# Side-chain swaps in a minibinder against a class C sortase

The target was a class C sortase from Bacillaceae: MLKERSLTADTQGNTTDIDTFATLEIPKLGLHIPILLGASDYALSQGIGQVEGSSLPVGGPNTHTVLAGHRGMGTKEMFRNLDELQPGDVFYIHTLDERLVYKVEGSAVILPHETDSLRVKEGRDLATLLTCHPYRSNTHRLVVYGVRR

The starting design was an 85-residue minibinder: MKQFQLSEEEKKELVDFLAKFSDLKKFGMSPKEIAKNITDVLVRERKDGYYTVMLVLKIKMKDGGIRNRNLKFRIKELPKFLIEN

Co-folded model of the target and the binder:
């Protein structure tokens, strides 16, 4: 019986899990974790999920990727300390053999259906980190807004 | 970086092209399976003259779940239809 997740390789001979689209790095929080497309239960169990309907995490003008992570339910604590990010902090998206740099512009607490700030803005290259708020609750979302540096 | 909207024929042509440079069997899918499930094609030209090509697939898994798969290639040449409009 063949394993469904056989090793994969690129032309450099490196092995890559084909569920992983990119990697999120947040130095201040000591995080270096995979980004999977879609924020399904599976994706969030493996790392950070790109919220379906948002831009792919590849950057460029007229894009806004929204990246969701668990805050502290069980062993899934990737974004536990997301509230520690402050304006001026940076995070990186490693995608397509390129490093994209985003600078935190600010944060907000929103209701799950309040999505105006998550839309694409003309000319802008945006990345937003999103998690549940408050800790151990799913009544609100904490969002951290990043702008392409 | 460019994101392409490909016809079904162009998806098949791209996968057949990539199969010439990479052993697609490592992904556990046939070229036909890969082509039919492509939802996005991303291409970035690197400074070293190679291209990074990412195929994004949406796959229905055996357990009934749907997952995205991401097949990355680093190749020296692109097929003509990705170069010409």
């Amino acid at each position: 019986m063949l394993k469904e997740r056989s090793l994969t390789a690129d032309t450099q001979g490196n092995t890559t899990d084909i569920d992983t689209f990119a990697t999120l790095e947040i130095p201040k929080l000591g995080l270096h974790i995979p980004i999977l497309l879609g924020a399904s239960d599976y994706a969030l169990s493996q790392g950070i999920g790109q919220v379906e309907g948002s831009s792919l995490p590849v950057g460029g003008p007229n894009t806004h990727t929204v990246l969701a992570g668990h805050r502290g339910m069980g062993t899934k604590e990737m974004f536990r300390n997301l509230d520690e990010l402050q304006p001026g902090d940076v995070f990186y998206i490693h995608t397509l053999d390129e490093r994209l740099v985003y600078k935190v512009e600010g944060s907000a607490v929103i209701l799950p259906h309040e999505t105006d700030s998550l839309r694409v803005k003309e000319g802008r290259d945006l990345a937003t980190l999103l998690t549940c708020h408050p800790y151990r609750s799913n009544t609100h979302r904490l969002v951290v807004y990043g702008v392409r540096r | 970086m460019k994101q392409f909207q490909l016809s079904e024929e162009e998806k098949k042509e791209l996968v057949d092209f990539l199969a010439k440079f990479s052993d697609l069997k490592k992904f556990g899918m046939s070229p036909k399976e890969i082509a039919k499930n492509i939802t996005d094609v991303l291409v970035r030209e690197r400074k070293d003259g190679y291209y990074t090509v990412m195929l994004v697939l949406k796959i229905k898994m055996k357990d009934g779940g749907i997952r995205n798969r991401n097949l990355k290639f680093r190749i020296k040449e692109l097929p003509k239809f990705l170069i010409e409009n």

The site combined a hydrophobic patch (target F21, L37, L56, V58 and L96) with acidic residues (D19, E52, D97 and E98), a loop around I18 and the helical Y42. The binder faced it mainly with strands 2, 3 and 4. All structures and binding outcomes here were computed, not measured. Each variant was made from, and compared with, the best design so far, called the template.

## 1. M54→F and M61→E

Under M54→F and M61→E, the predicted interface became far weaker. Binder M54, on strand 3, had rested against target F21 and L96, while M61 had no lasting contact. The variant could not be placed reliably. A rigid ring may have crowded the patch, but the two swaps could not be separated.

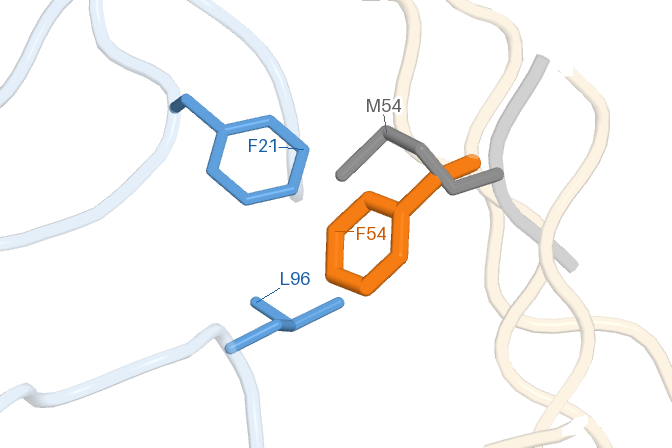
M54→F beside target F21 and L96, with the old side chain gray, the new one orange and target residues blue. These views use one predicted model apiece and draw its polar contacts as dashes; the text follows the consensus of the predictions, so the two can differ.

## 2. I59→V

With I59→V, the predicted interaction was reinforced. Neither residue at this strand 3 position held a contact with the target, so the interface offered no explanation for the gain. The variant became the template.

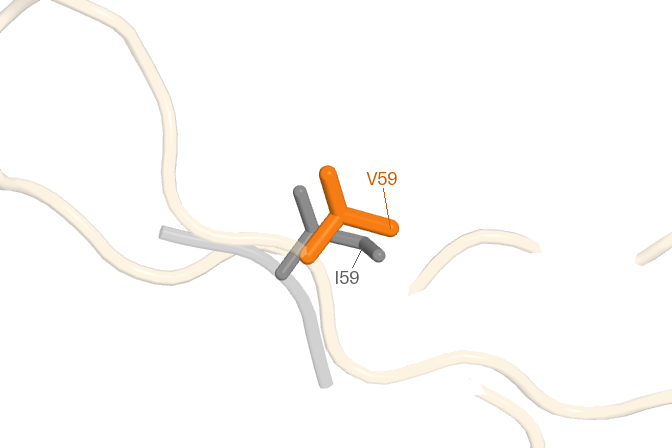
I59→V, with no target residue near enough to draw.

## 3. Y50→H and L71→R

Y50→H and L71→R yielded a looser predicted binder. On strand 3, Y50 had grazed target R5, which histidine did not. On strand 4, L71 had lain against target I18, whereas arginine only brushed T11, and the binder shifted. Losing a hydrophobic partner for I18 plausibly contributed.

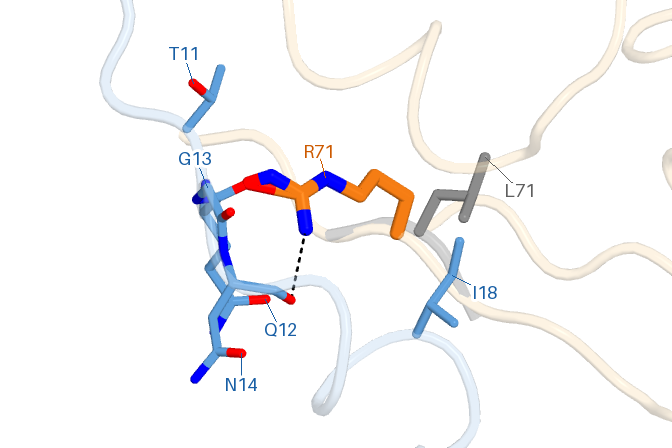
L71→R with target T11, Q12, G13, N14 and I18.

## 4. N70→L and R74→N

N70→L and R74→N, both on strand 4, strongly disfavored modelled binding. Binder N70 had paired backbones with target I18, hydrogen-bonded to the main chain of I18 and D19, and touched F21. R74 had formed a salt bridge with target D10. No dependable pose emerged, perhaps because leucine's side chain cannot hydrogen-bond and asparagine lacks a charge.

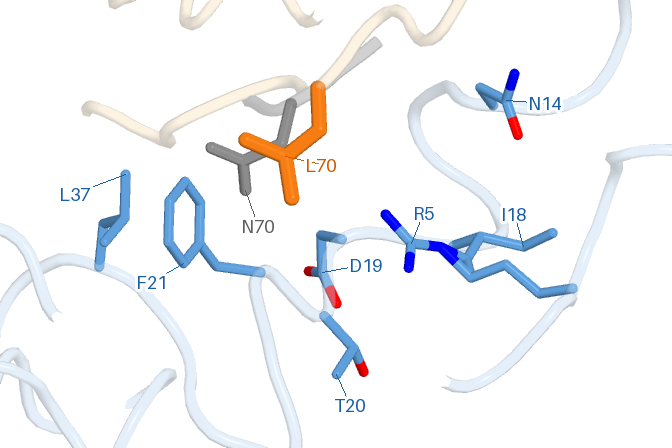
N70→L with target I18, D19, T20, F21 and neighbors.

## 5. L42→M and N68→D

The L42→M, N68→D variant was expected to bind far more weakly than the template. On strand 2, L42 had spanned target F21, L56 and L96, but methionine reached only F21. On strand 4, aspartate still touched target L37 but lost asparagine's hydrogen bond to its backbone, consistent with lacking a side-chain donor. The binder moved, gaining contacts at target T16 and D19 while losing others at V58, D97 and I18.

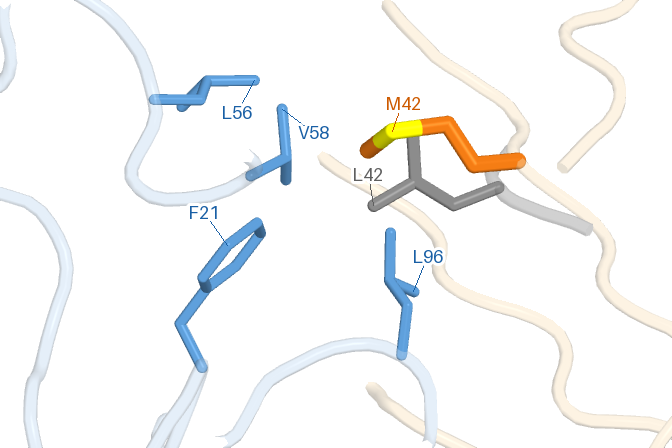
L42→M with target F21, L56, V58 and L96.

## 6. F21→W and K72→Q

For binder swaps F21→W and K72→Q, predicted binding was much weaker than the template's. The binder's F21, in helix 1, had leaned on target L7, whereas tryptophan merely skimmed T11. On strand 4, neutral glutamine gave up K72's salt bridge with target D97 and lay against L96. The pose changed, and binder L42 lost target F21 and L96, so the damage probably spread beyond the swapped positions.

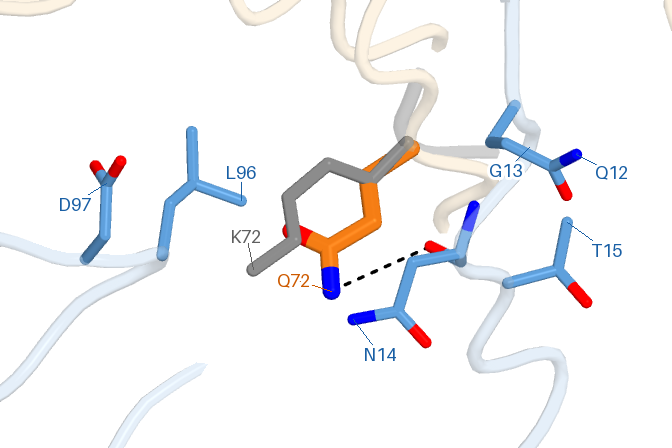
K72→Q with target L96, D97 and Q12 through T15.

## 7. R67→L and N68→R

Under R67→L and N68→R, the modelled interface weakened sharply. R67, on strand 4, had lain against target Y42, a contact leucine did not keep. Arginine at 68 touched target L37 without the backbone hydrogen bond. Binder D40 gained target L56, but R44, T52 and V56 each lost contacts. Either swap could have been responsible.

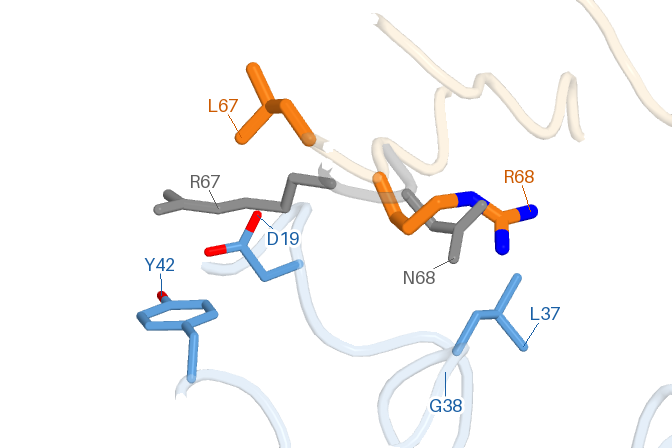
R67→L and N68→R with target D19, L37, G38 and Y42.

## 8. K25→E

K25→E left the predicted interaction essentially undisturbed. Neither side chain at this binder loop position engaged the target steadily, which probably explains why reversing the charge mattered so little. The template kept K25.

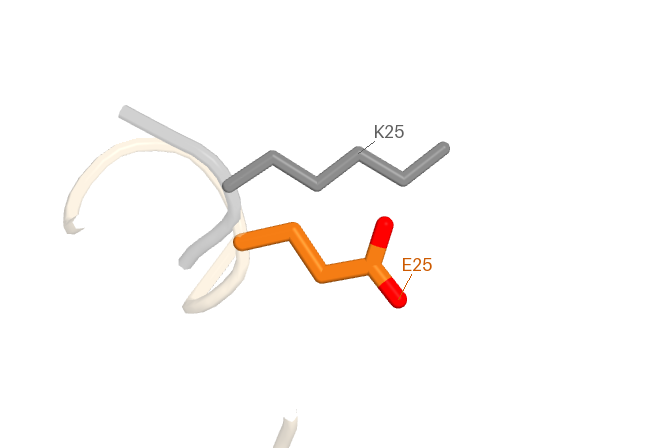
K25→E, with no target residue within drawing range.

## 9. F21→I and F27→I

F21→I and F27→I, applied to the binder, gave looser predicted binding. Its helical F21 had met target L7, and its loop residue F27 had covered target T15 and I18. Neither isoleucine held a contact, suggesting that these shorter, branched side chains lacked the rings' reach.

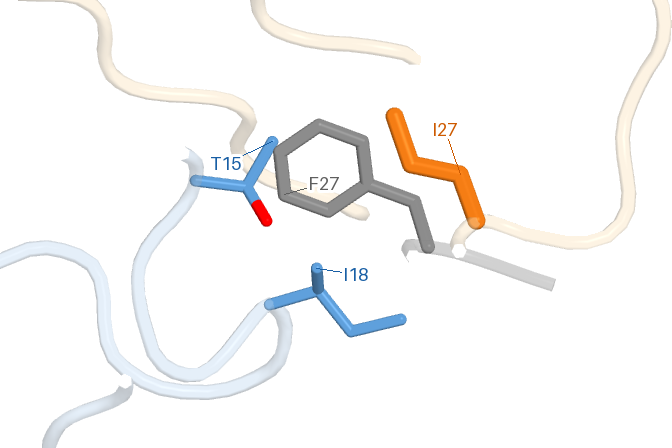
F27→I with target T15 and I18.

## 10. R46→K and M54→V

R46→K and M54→V heavily disfavored predicted binding. Binder R46, on strand 2, had formed a salt bridge with target D97, and M54 had touched target F21 and L96. The variant had no trustworthy pose. Lysine kept the charge but not arginine's broad hydrogen-bonding head, and valine may have been too short.

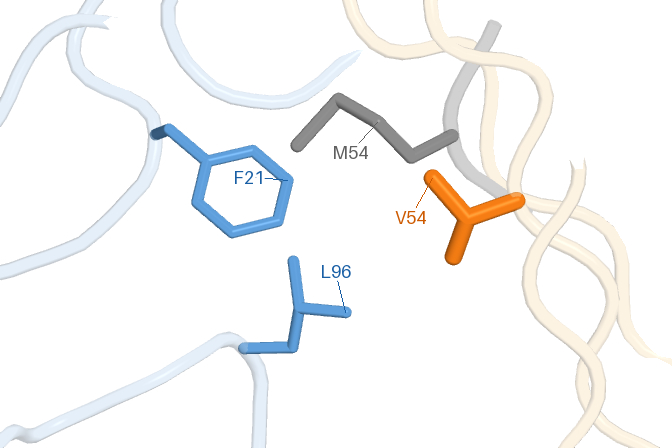
M54→V with target F21 and L96.

## 11. F21→V and R67→T

With binder swaps F21→V and R67→T, binding was expected to be far weaker than the template's. The original residues had contacted target L7 and Y42, respectively. Both replacements were much smaller and may have fallen short, though no reliable pose was available to show it.

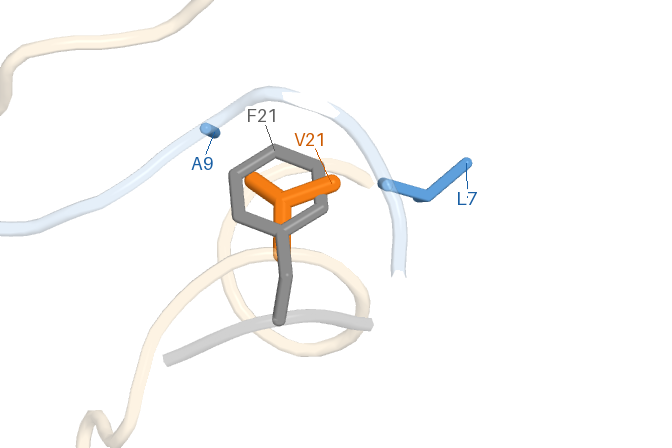
F21→V, overlaid on the template's pose, with target L7 and A9.

## 12. R67→K

For R67→K, predicted binding fell far below the template's. Lysine retained both the positive charge and the contact with target Y42, so the contacts did not account for the loss. This lone swap implied a need for arginine itself, possibly because its flat guanidinium group suits an aromatic neighbor.

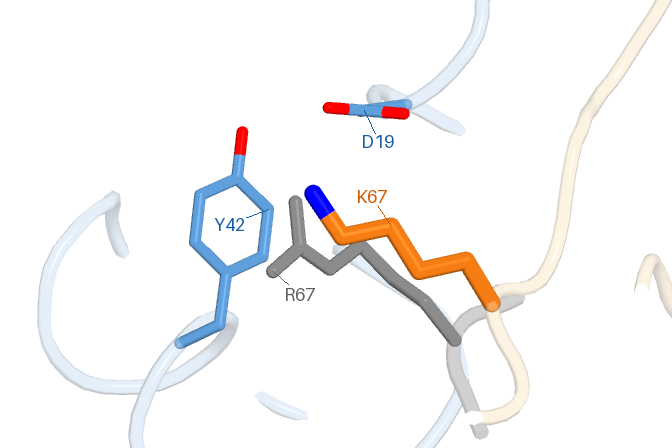
R67→K with target D19 and Y42.

## 13. V56→A and K76→R

Under V56→A and K76→R, the computed interface became much weaker. Binder V56, on strand 3, had nestled against target F21 and L37, while alanine only grazed L37. Loop position 76 made no lasting contact either way. The binder shifted, gaining contacts with target L56 and D19 but losing the K72–D97 and R74–D10 salt bridges to the target. An underfilled hydrophobic patch was a plausible cause.

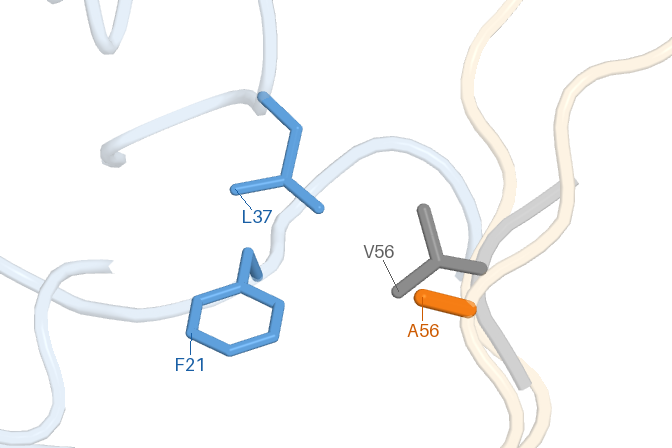
V56→A with target F21 and L37.

## 14. R67→V and I75→N

R67→V and I75→N severely undermined the predicted interaction. On strand 4, R67 had met target Y42, and I75 had just brushed target T8. No credible pose resulted. The loss fitted the earlier sensitivity of position 67, although a polar residue at 75 may have added to it.

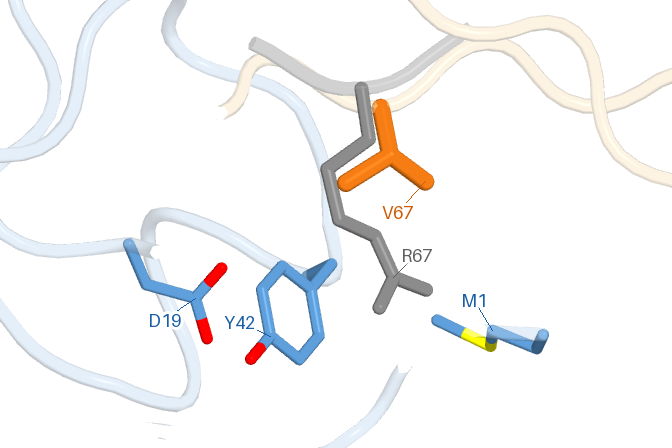
R67→V with target M1, D19 and Y42.

## 15. D40→A and N68→Y

D40→A and N68→Y yielded a tighter predicted binder. Position 40, on strand 2, had no steady target contact in either template or variant. Tyrosine gave up N68's hydrogen bond to the backbone of target L37, but still lay against L37 and also touched and hydrogen-bonded to target E52. A ring tipped with a hydroxyl seemed suited to this boundary between nonpolar and acidic surface, though removing D40's charge may also have helped. Both swaps entered the template.

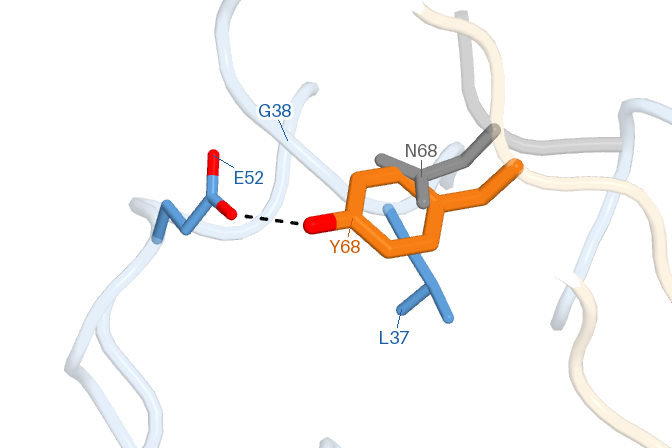
N68→Y with target L37, G38 and E52.

## 16. T52→A and M54→Q

T52→A and M54→Q, on strand 3, favored modelled binding. Alanine lost threonine's hydrogen bond to target D97 but sat against L96 and D97. Glutamine left target L96, stayed on F21 and added a hydrogen bond to its backbone. Unlike phenylalanine or valine, it offered methionine-like reach with a polar tip, which may have helped.

As the binder resettled, R44 gained contact with target L96, and N70 and K72 engaged T20. Binder L42 left target L56, while K58 and K72 lost their salt bridges to E52 and D97. Both swaps were carried forward.

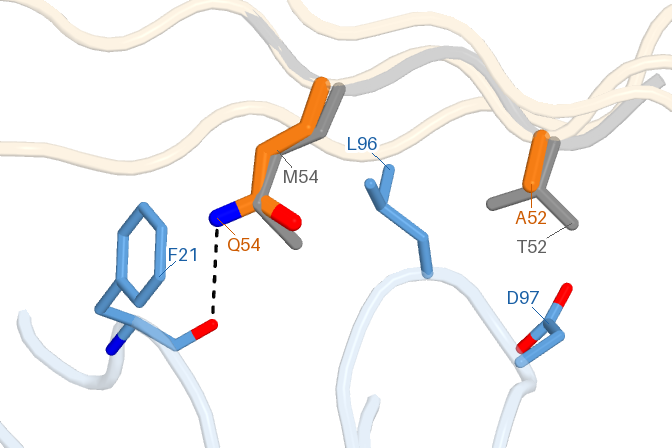
T52→A and M54→Q with target F21, L96 and D97.

## 17. F27→H and R44→Q

The F27→H, R44→Q variant was expected to bind far more weakly than the template. Histidine preserved the contact with target I18. On strand 2, glutamine still hydrogen-bonded to target E98 and the D97 backbone, but lost arginine's salt bridge with E98 and its hold on L96. The pose shifted: binder R46 and Q54 gained nonpolar contacts, while R74 lost its salt bridge with target D97. Removing a positive charge beside these acids probably contributed.

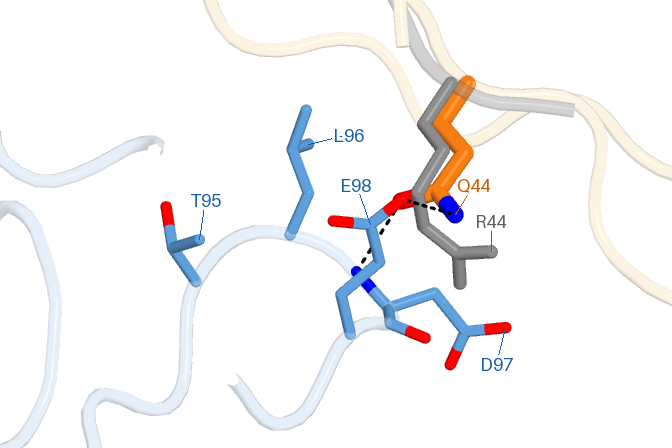
R44→Q with target T95, L96, D97 and E98.

## What the target wants from a binder

The best design was variant 16, which combined D40→A, T52→A, M54→Q, I59→V and N68→Y. It was predicted to bind far better than the start, with a confidently modelled interface.

Its sequence was: MKQFQLSEEEKKELVDFLAKFSDLKKFGMSPKEIAKNITAVLVRERKDGYYAVQLVLKVKMKDGGIRYRNLKFRIKELPKFLIEN

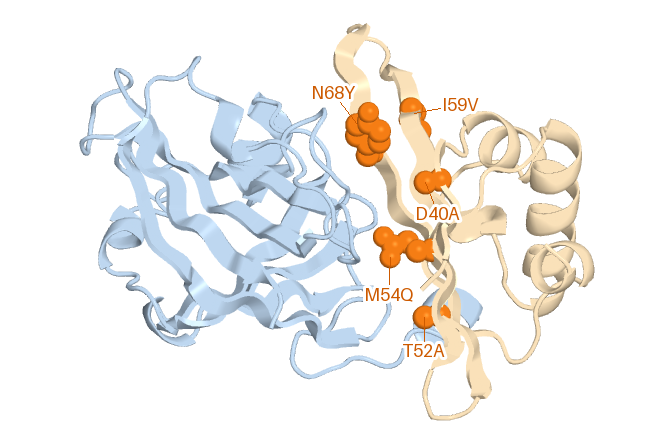
The final complex, with the target pale blue, the binder pale orange and the changed side chains as orange spheres.

The predictions favored nonpolar binder residues over the hydrophobic surface: L42 and V56 at target F21, M1 and L42 at L96, and F27 and L71 at I18. They favored arginines at binder positions 44, 46, 69 and 74, facing target E98, D97 and D19, and specifically arginine at 67, against Y42. Binder N70, Q54 and K72 supplied hydrogen bonds to the target backbone from I18 to F21, while Y68 linked L37 with E52. A small residue fitted at binder position 52, and valine was preferred at 59 for reasons the contacts did not reveal.

The predictions argued against shrinking the hydrophobic contacts, neutralizing the arginines beside acidic residues, replacing the binder's F21 or N70, and treating lysine as equivalent to arginine. Because most swaps came in pairs, only the preferences at binder positions 59 and 67, and the tolerance at 25, rested on single changes.